# A nanobody against an actinomycete MarR regulator

The target was a MarR family transcriptional regulator from Actinomycetota: MIDSARTEVEQGLYQSRWERATPTQWAFMSAMAIDNDAPSSMAELVTRLGKERTTDLSVNRRDLIRSGHIYTPERGFVAVTVPGMADFIARQGE

The starting nanobody, numbered sequentially along its chain, was: QVQLQESGGGLVQAGGSLRLSCAASGNSFGLIIMGWYRQAPGKEREFVAAIMRGGSAKYADSVKGRFTISRDNAKNTVYLQMNSLKPEDTAVYYCASITINYWGQGTQVTVSS

Modelled complex:
């Protein structure tokens, strides 16, 4: 019961955060969702997103961190802040 | 990898309408976020519209209310319906896979006064 109600509130929050994101932030998070909830290496994200260097992602990484969507669990890696967000992101690309 | 083929560009009078199409194929990740950009002579390429596979869309402020992006996922085709066209809409329009940062060859749209 609590998990059901919490899940509906979480889906609404995920949807709101998703709709406010820019198209390149959509792409960034979609690339992260390939790793599910596990941290994504910046080097892999560069390749997945068709970029040449990690610095090509700096603005989107910074903005996603500032908005609370992702964090840096260790140097060179990013992860989603909210559990279940990766599954939500994957469903948006279905 | 993805392949993108734009069509539907042309010459149109101000106030008129035009519909661009982008036939897309390839890797499913590359087709998640599709969009349109445009570039007028002497200007930087600018964002026009983007659409998720699930239907969510974003628009540049300059085209909101006049342009509509849509997609037919069964045909892997993305459309840009352009209404109330103005001379400043004159540009080469590029279909893009935003997910993998890949661009088509472009189609010319010319709006005469």
């Amino acid at each position: 019961m609590i998990d059901s109600a919490r899940t509906e509130v979480e889906q609404g929050l995920y949807q709101s955060r998703w709709e406010r994101a820019t198209p390149t932030q959509w792409a960034f998070m979609s690339a992260m969702a390939i790793d599910n909830d596990a941290p994504s290496s910046m080097a892999e994200l560069v390749t997945r997103l068709g970029k040449e260097r990690t610095t090509d992602l700096s603005v989107n990484r910074r903005d996603l961190i500032r908005s609370g969507h992702i964090y840096t669990p260790e140097r060179g890696f990013v992860a989603v802040t909210v559990p279940g967000m990766a599954d939500f992101i994957a469903r948006q690309g279905e | 990898q993805v392949q993108l083929q734009e069509s539907g560009g042309g010459l149109v009078q101000a106030g008129g309408s035009l519909r661009l199409s982008c036939a897309a194929s390839g890797n499913s990740f590359g087709l998640i976020i599709m969009g349109w950009y445009r570039q007028a002579p002497g200007k930087e390429r600018e964002f026009v519209a983007a659409i998720m596979r699930g239907g969510s869309a974003k628009y540049a402020d300059s085209v909101k209310g006049r342009f509509t992006i849509s997609r037919d996922n069964a045909k892997n085709t993305v459309y840009l319906q352009m209404n109330s066209l103005k001379p400043e809409d004159t540009a080469v329009y590029y279909c893009a896979s935003i997910t993998i940062n890949y661009w088509g060859q472009g189609t010319q749209v010319t709006v005469s006064s």

Nothing was tested at the bench; all structures and effects on binding were predictions.

1. With I33R and G54S, predicted binding came out far weaker than for the starting design, our baseline. The nanobody's Ile33, in CDR1, had rested against the target's Trp26 and Ala27, while Gly54, in CDR2, formed a backbone hydrogen bond with the target's Gln92. The variant could not be placed reliably. A long, charged arginine may suit that nonpolar patch poorly, but the mutations were not separated.

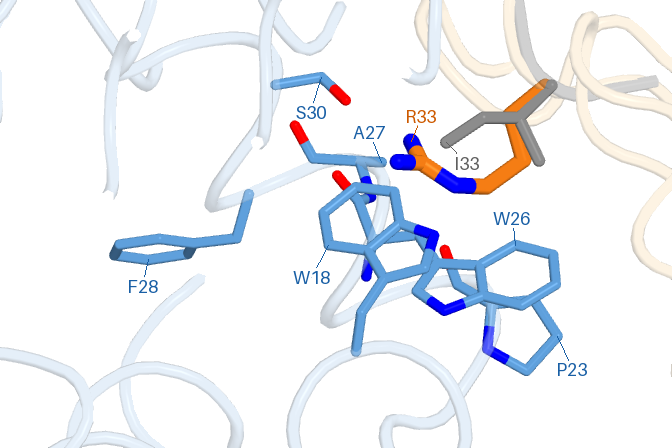
I33R (old side chain gray, new orange), overlaid on the earlier pose near the target's Trp26 and Ala27 (blue). These views use one predicted model apiece and draw its polar contacts as dashes; the description keeps to bonds found in a majority of the models.

2. When S56T was assessed, the modelled binder performed like the baseline, which we kept. Serine and threonine at this CDR2 position both leaned on the target's Trp26, so the extra methyl group seemed to add little.

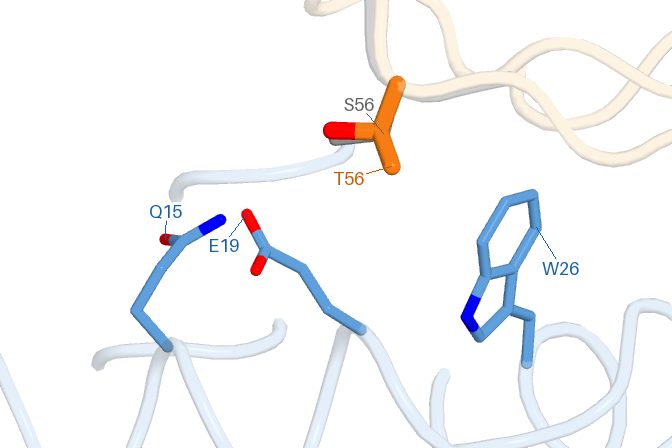
S56T beside the target's Gln15, Glu19 and Trp26.

3. According to the prediction, the K58I variant bound worse than the baseline. Lys58, in CDR2, had hydrogen-bonded to the target backbone at Glu19 and Ala21. Isoleucine preserved the contacts with the target's Pro23 and Trp26 but had no amino group to donate those bonds, which probably explained the loss. The binder's Arg53 also let go of the target's Glu94.

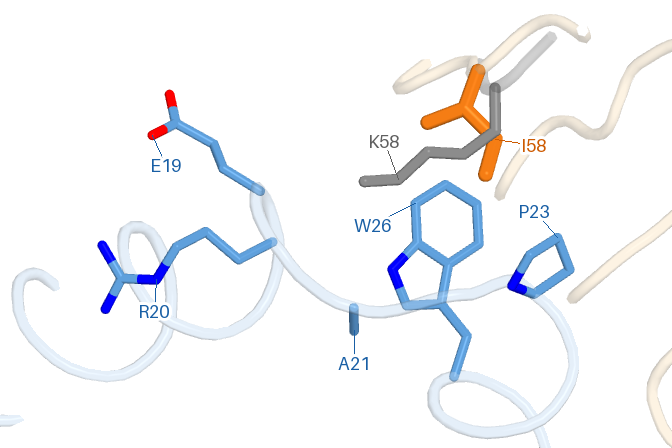
K58I with the target's Glu19, Ala21, Pro23 and Trp26.

4. Computationally, the binder carrying N101F bound very unfavorably compared with the baseline. Asn101, in CDR3, had lain against the target's Lys51, and the variant had no dependable binding geometry. A bulky aromatic ring was perhaps a poor substitute for a small polar group beside that lysine.

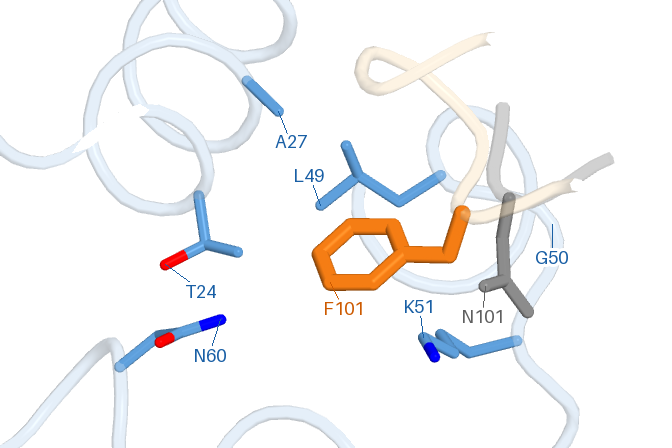
N101F near the target's Gly50 and Lys51.

5. The predicted affinity with I98P trailed far behind the baseline's. Ile98, in CDR3, had made nonpolar contact with the target's Pro23, and no convincing complex emerged after the change. Proline offers less reach and constrains the backbone, and either could have mattered.

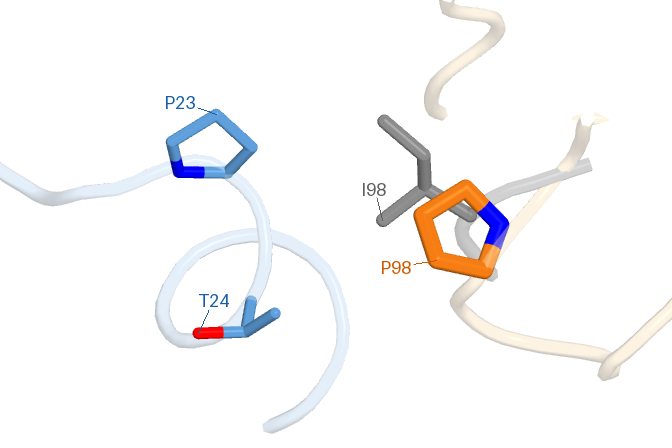
I98P, overlaid on the earlier pose near the target's Pro23 and Thr24.

6. With A50R and S56N, computed binding came out much weaker than for the baseline. In CDR2, Ala50 had sat against the target's Pro23 and Ser56 against its Trp26, whereas the variant's position was uncertain. Arginine may have crowded a space suited to alanine, though neither mutation was made alone.

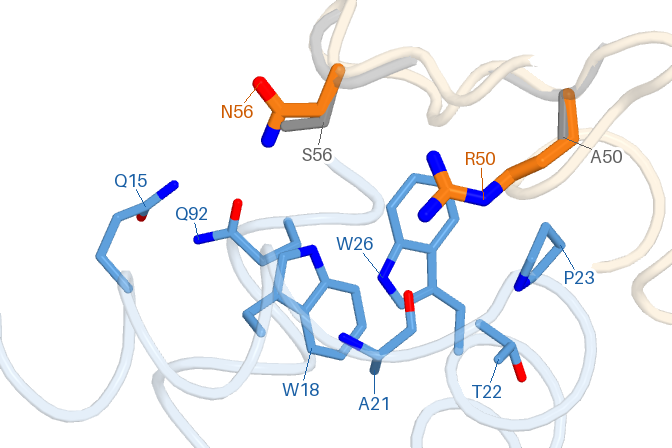
A50R and S56N, overlaid on the earlier pose near the target's Trp18, Pro23 and Trp26.

7. On assessment of R53E, the modelled binder underperformed the baseline by a wide margin. Arg53, in CDR2, had touched Gly93 and Glu94 at the end of the target chain, but glutamate reached only Gly93. Reversing the charge plausibly introduced repulsion from Glu94.

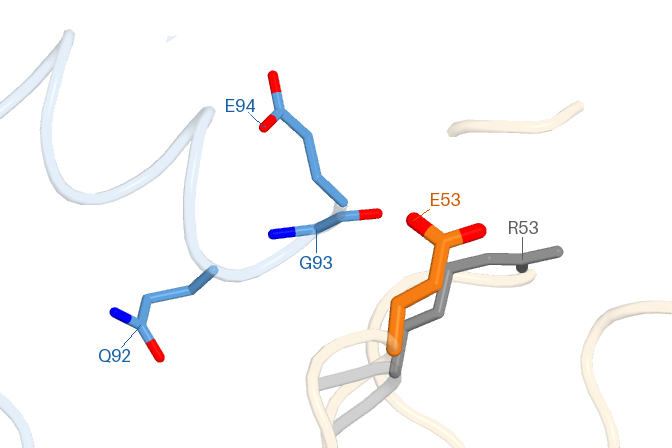
R53E beside the target's Gln92, Gly93 and Glu94.

8. The I33V variant was predicted to bind better than the baseline, and it became the new one. Valine stayed against the target's Trp26 but, in this model, no longer reached Ala27. The contacts alone did not explain the gain; perhaps a smaller nonpolar side chain fitted more comfortably against the helix.

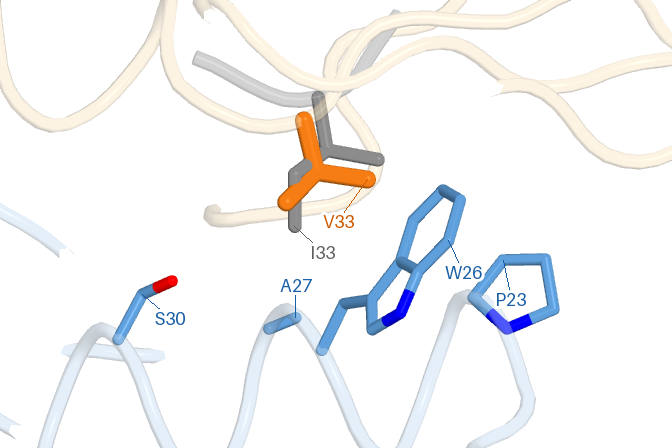
I33V facing the target's Trp26 and Ala27.

9. Computationally, the binder carrying G54P and I98A compared very unfavorably with the baseline. Gly54 had bonded through its backbone to the target's Gln92, and Ile98 had covered the target's Pro23 and Thr24. No trustworthy arrangement was found for the variant. Proline lacks a backbone NH and alanine removes nonpolar surface, so either could have been responsible.

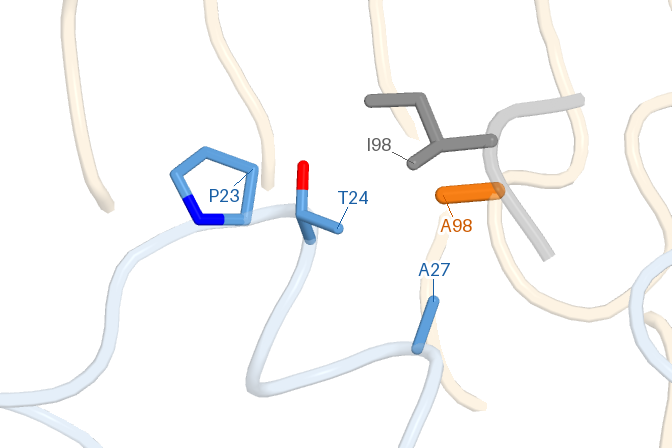
I98A near the target's Pro23 and Thr24.

10. The predicted affinity conferred by S56N and N101D exceeded that of the baseline, and both were carried forward. Asn56 kept the contact with the target's Trp26 and added a hydrogen bond to its Trp18. Asp101 traded the asparagine's contacts, including a hydrogen bond to the target's Gly50 backbone, for a salt bridge with the target's Lys51. Either could have helped. In hindsight, A50R looked the likelier problem in variant 6.

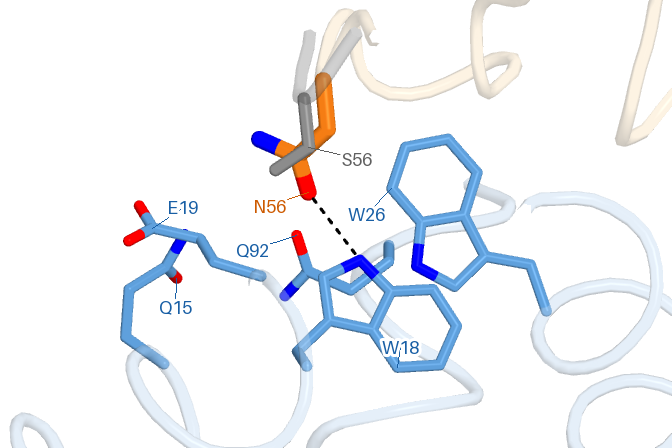
S56N near the target's Trp18 and Trp26.

11. With I32Y and N56L, modelled binding came out weaker than for the baseline. In CDR1, Ile32 had only grazed the target's Ser30 and Gly93, and tyrosine met both more fully. Leu56 touched the target's Trp18, Glu19 and Trp26 but gave up the hydrogen bond to Trp18. The added contact evidently did not pay, although we could not tell which mutation was costly.

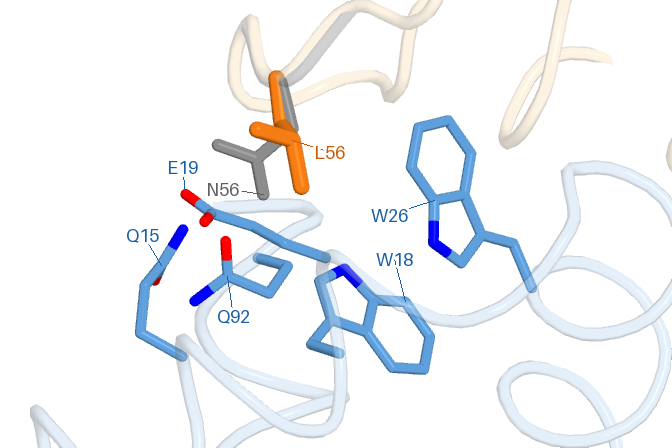
N56L among the target's Trp18, Glu19 and Trp26.

12. When G54S and A57T were assessed, the modelled binder outperformed the baseline and replaced it. Ser54 retained the backbone hydrogen bond to the target's Gln92 and added side-chain hydrogen bonding and close contact with that residue. Thr57, like the alanine before it, merely brushed the target's Trp26, and the binder's Asn56 lost its bond to the target's Trp18. Serine seemed the likelier contributor, though it was not isolated. Its fit here also pointed toward I33R as the trouble in variant 1.

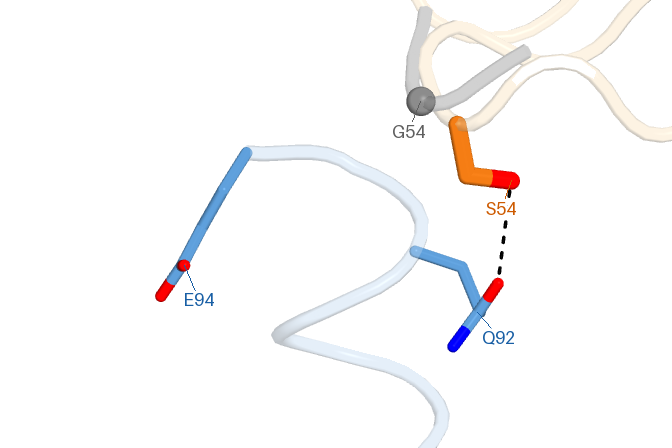
G54S beside the target's Gln92 and Glu94.

13. According to the prediction, the I51V variant bound much like the baseline, which we retained. Ile51, in CDR2, had been marginally in reach of the target's Trp26, and valine made no persistent contact. There was apparently little interaction to lose.

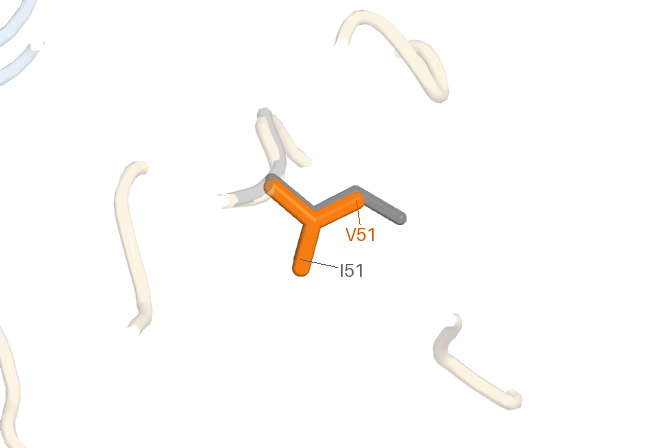
I51V, with no target residue close enough to be drawn.

14. Computationally, the binder carrying R53L and I100V bound far less favorably than the baseline. Leu53 still touched the target's Gly93 and Glu94, but lacked the hydrogen bond that Arg53 by now made to the Gly93 backbone. In CDR3, Ile100 had nestled against the target's Leu49, whereas valine only skimmed Arg48, Leu49 and Gly50. Both losses may have counted.

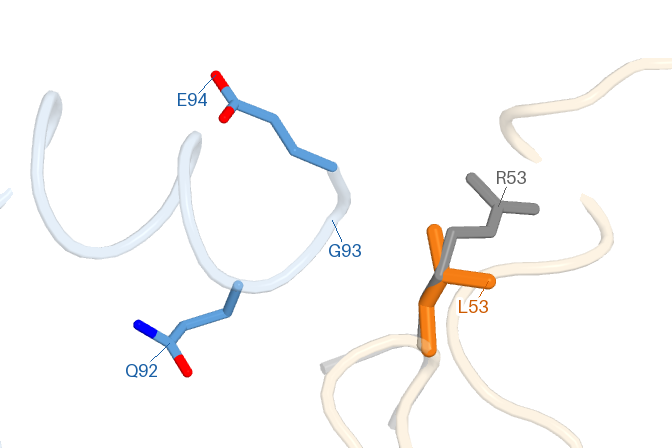
R53L next to the target's Gly93 and Glu94.

15. The predicted affinity with I32H trailed that of the baseline. Histidine touched the target's Gly93 just as isoleucine had, but the neighboring Arg53 of the binder lost contact with the target's Glu94. Taken with variant 11, this suggested that a ring fitted position 32 less well than an aliphatic chain.

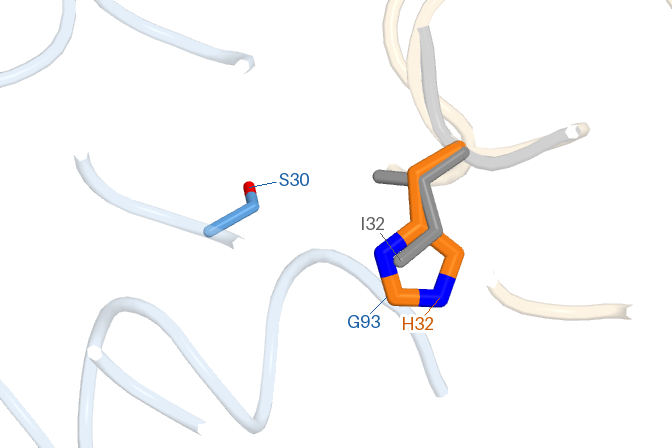
I32H near the target's Ser30 and Gly93.

16. With S54L and N56H, computed binding came out far weaker than for the baseline. Leu54 remained against the target's Gln92 but lost both backbone and side-chain hydrogen bonding. His56 kept the contact with the target's Trp26, reached Trp18, and hydrogen-bonded to Gln15 and Gln92. The binder's Val33, which had regained contact with the target's Ala27, lost it again. The larger pair may have shifted CDR2, with the new bonds failing to compensate.

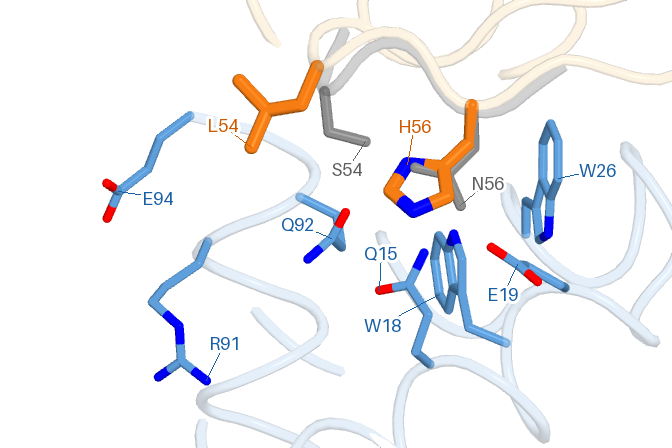
S54L and N56H among the target's Gln15, Trp18, Trp26 and Gln92.

17. On assessment of I100Q, the modelled binder fell far short of the baseline. Glutamine exchanged isoleucine's contact with the target's Leu49 for a hydrogen bond to the target's Arg48 backbone, and the binder's Val33 slipped off the target's Ala27. The polar bond was apparently a poor replacement for nonpolar packing.

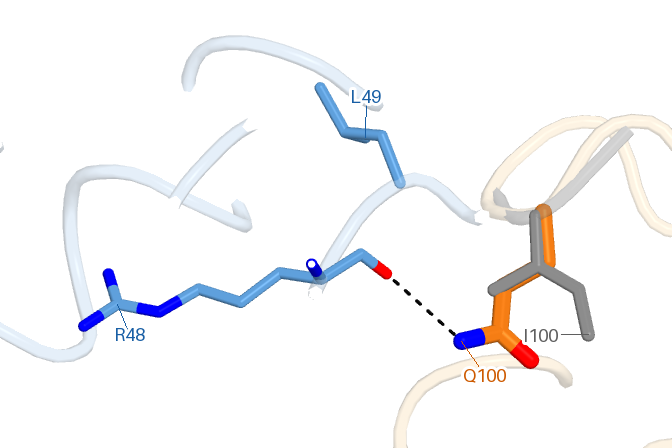
I100Q beside the target's Arg48 and Leu49.

The best design was therefore variant 12, carrying I33V, G54S, S56N, A57T and N101D. It was predicted to bind far better than the starting nanobody, with a confidently modelled interface.

Its sequence was: QVQLQESGGGLVQAGGSLRLSCAASGNSFGLIVMGWYRQAPGKEREFVAAIMRSGNTKYADSVKGRFTISRDNAKNTVYLQMNSLKPEDTAVYYCASITIDYWGQGTQVTVSS

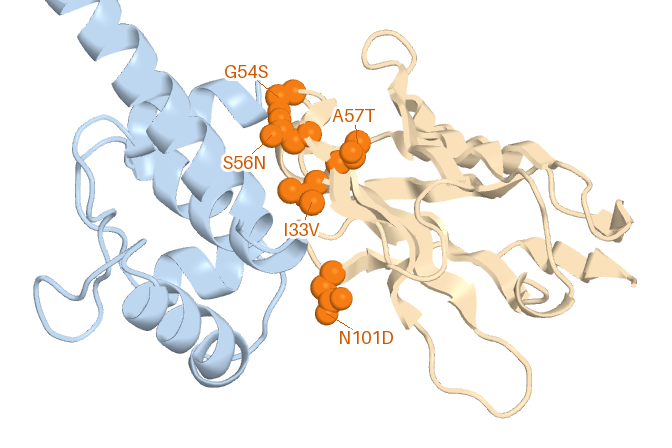
The final complex, with the target pale blue, the binder pale orange and the side chains that differ from the start as orange spheres.

Overall, the predictions favored nonpolar side chains of the right size over the target's Pro23, Trp26 and Ala27, supplied by the binder's Val33, Ala50 and Ile98, and isoleucine at position 100 against the target's Leu49. The binder's Phe29, Phe47 and Met52 also lay in the interface but were never varied.

Around that surface, the predictions favored specific polar partners: Lys58 for the target backbone at Glu19 and Ala21, Arg53 for its Gly93 and Glu94, and a small residue at 54 that preserved backbone bonding to its Gln92. Ser54, Asp101 opposite the target's Lys51, and a modest polar residue, Asn56, beside its Trp26 all belonged to the best design, though each arrived in a pair.

The predictions disfavored an acid at 53, isoleucine at 58, proline at 98, glutamine at 100, and rings at 32 or 101. Arginine at 33 or 50 and proline or leucine at 54 were also suspect, on evidence from paired mutations only. Extra contacts did not reliably improve predicted binding when they displaced well-matched ones.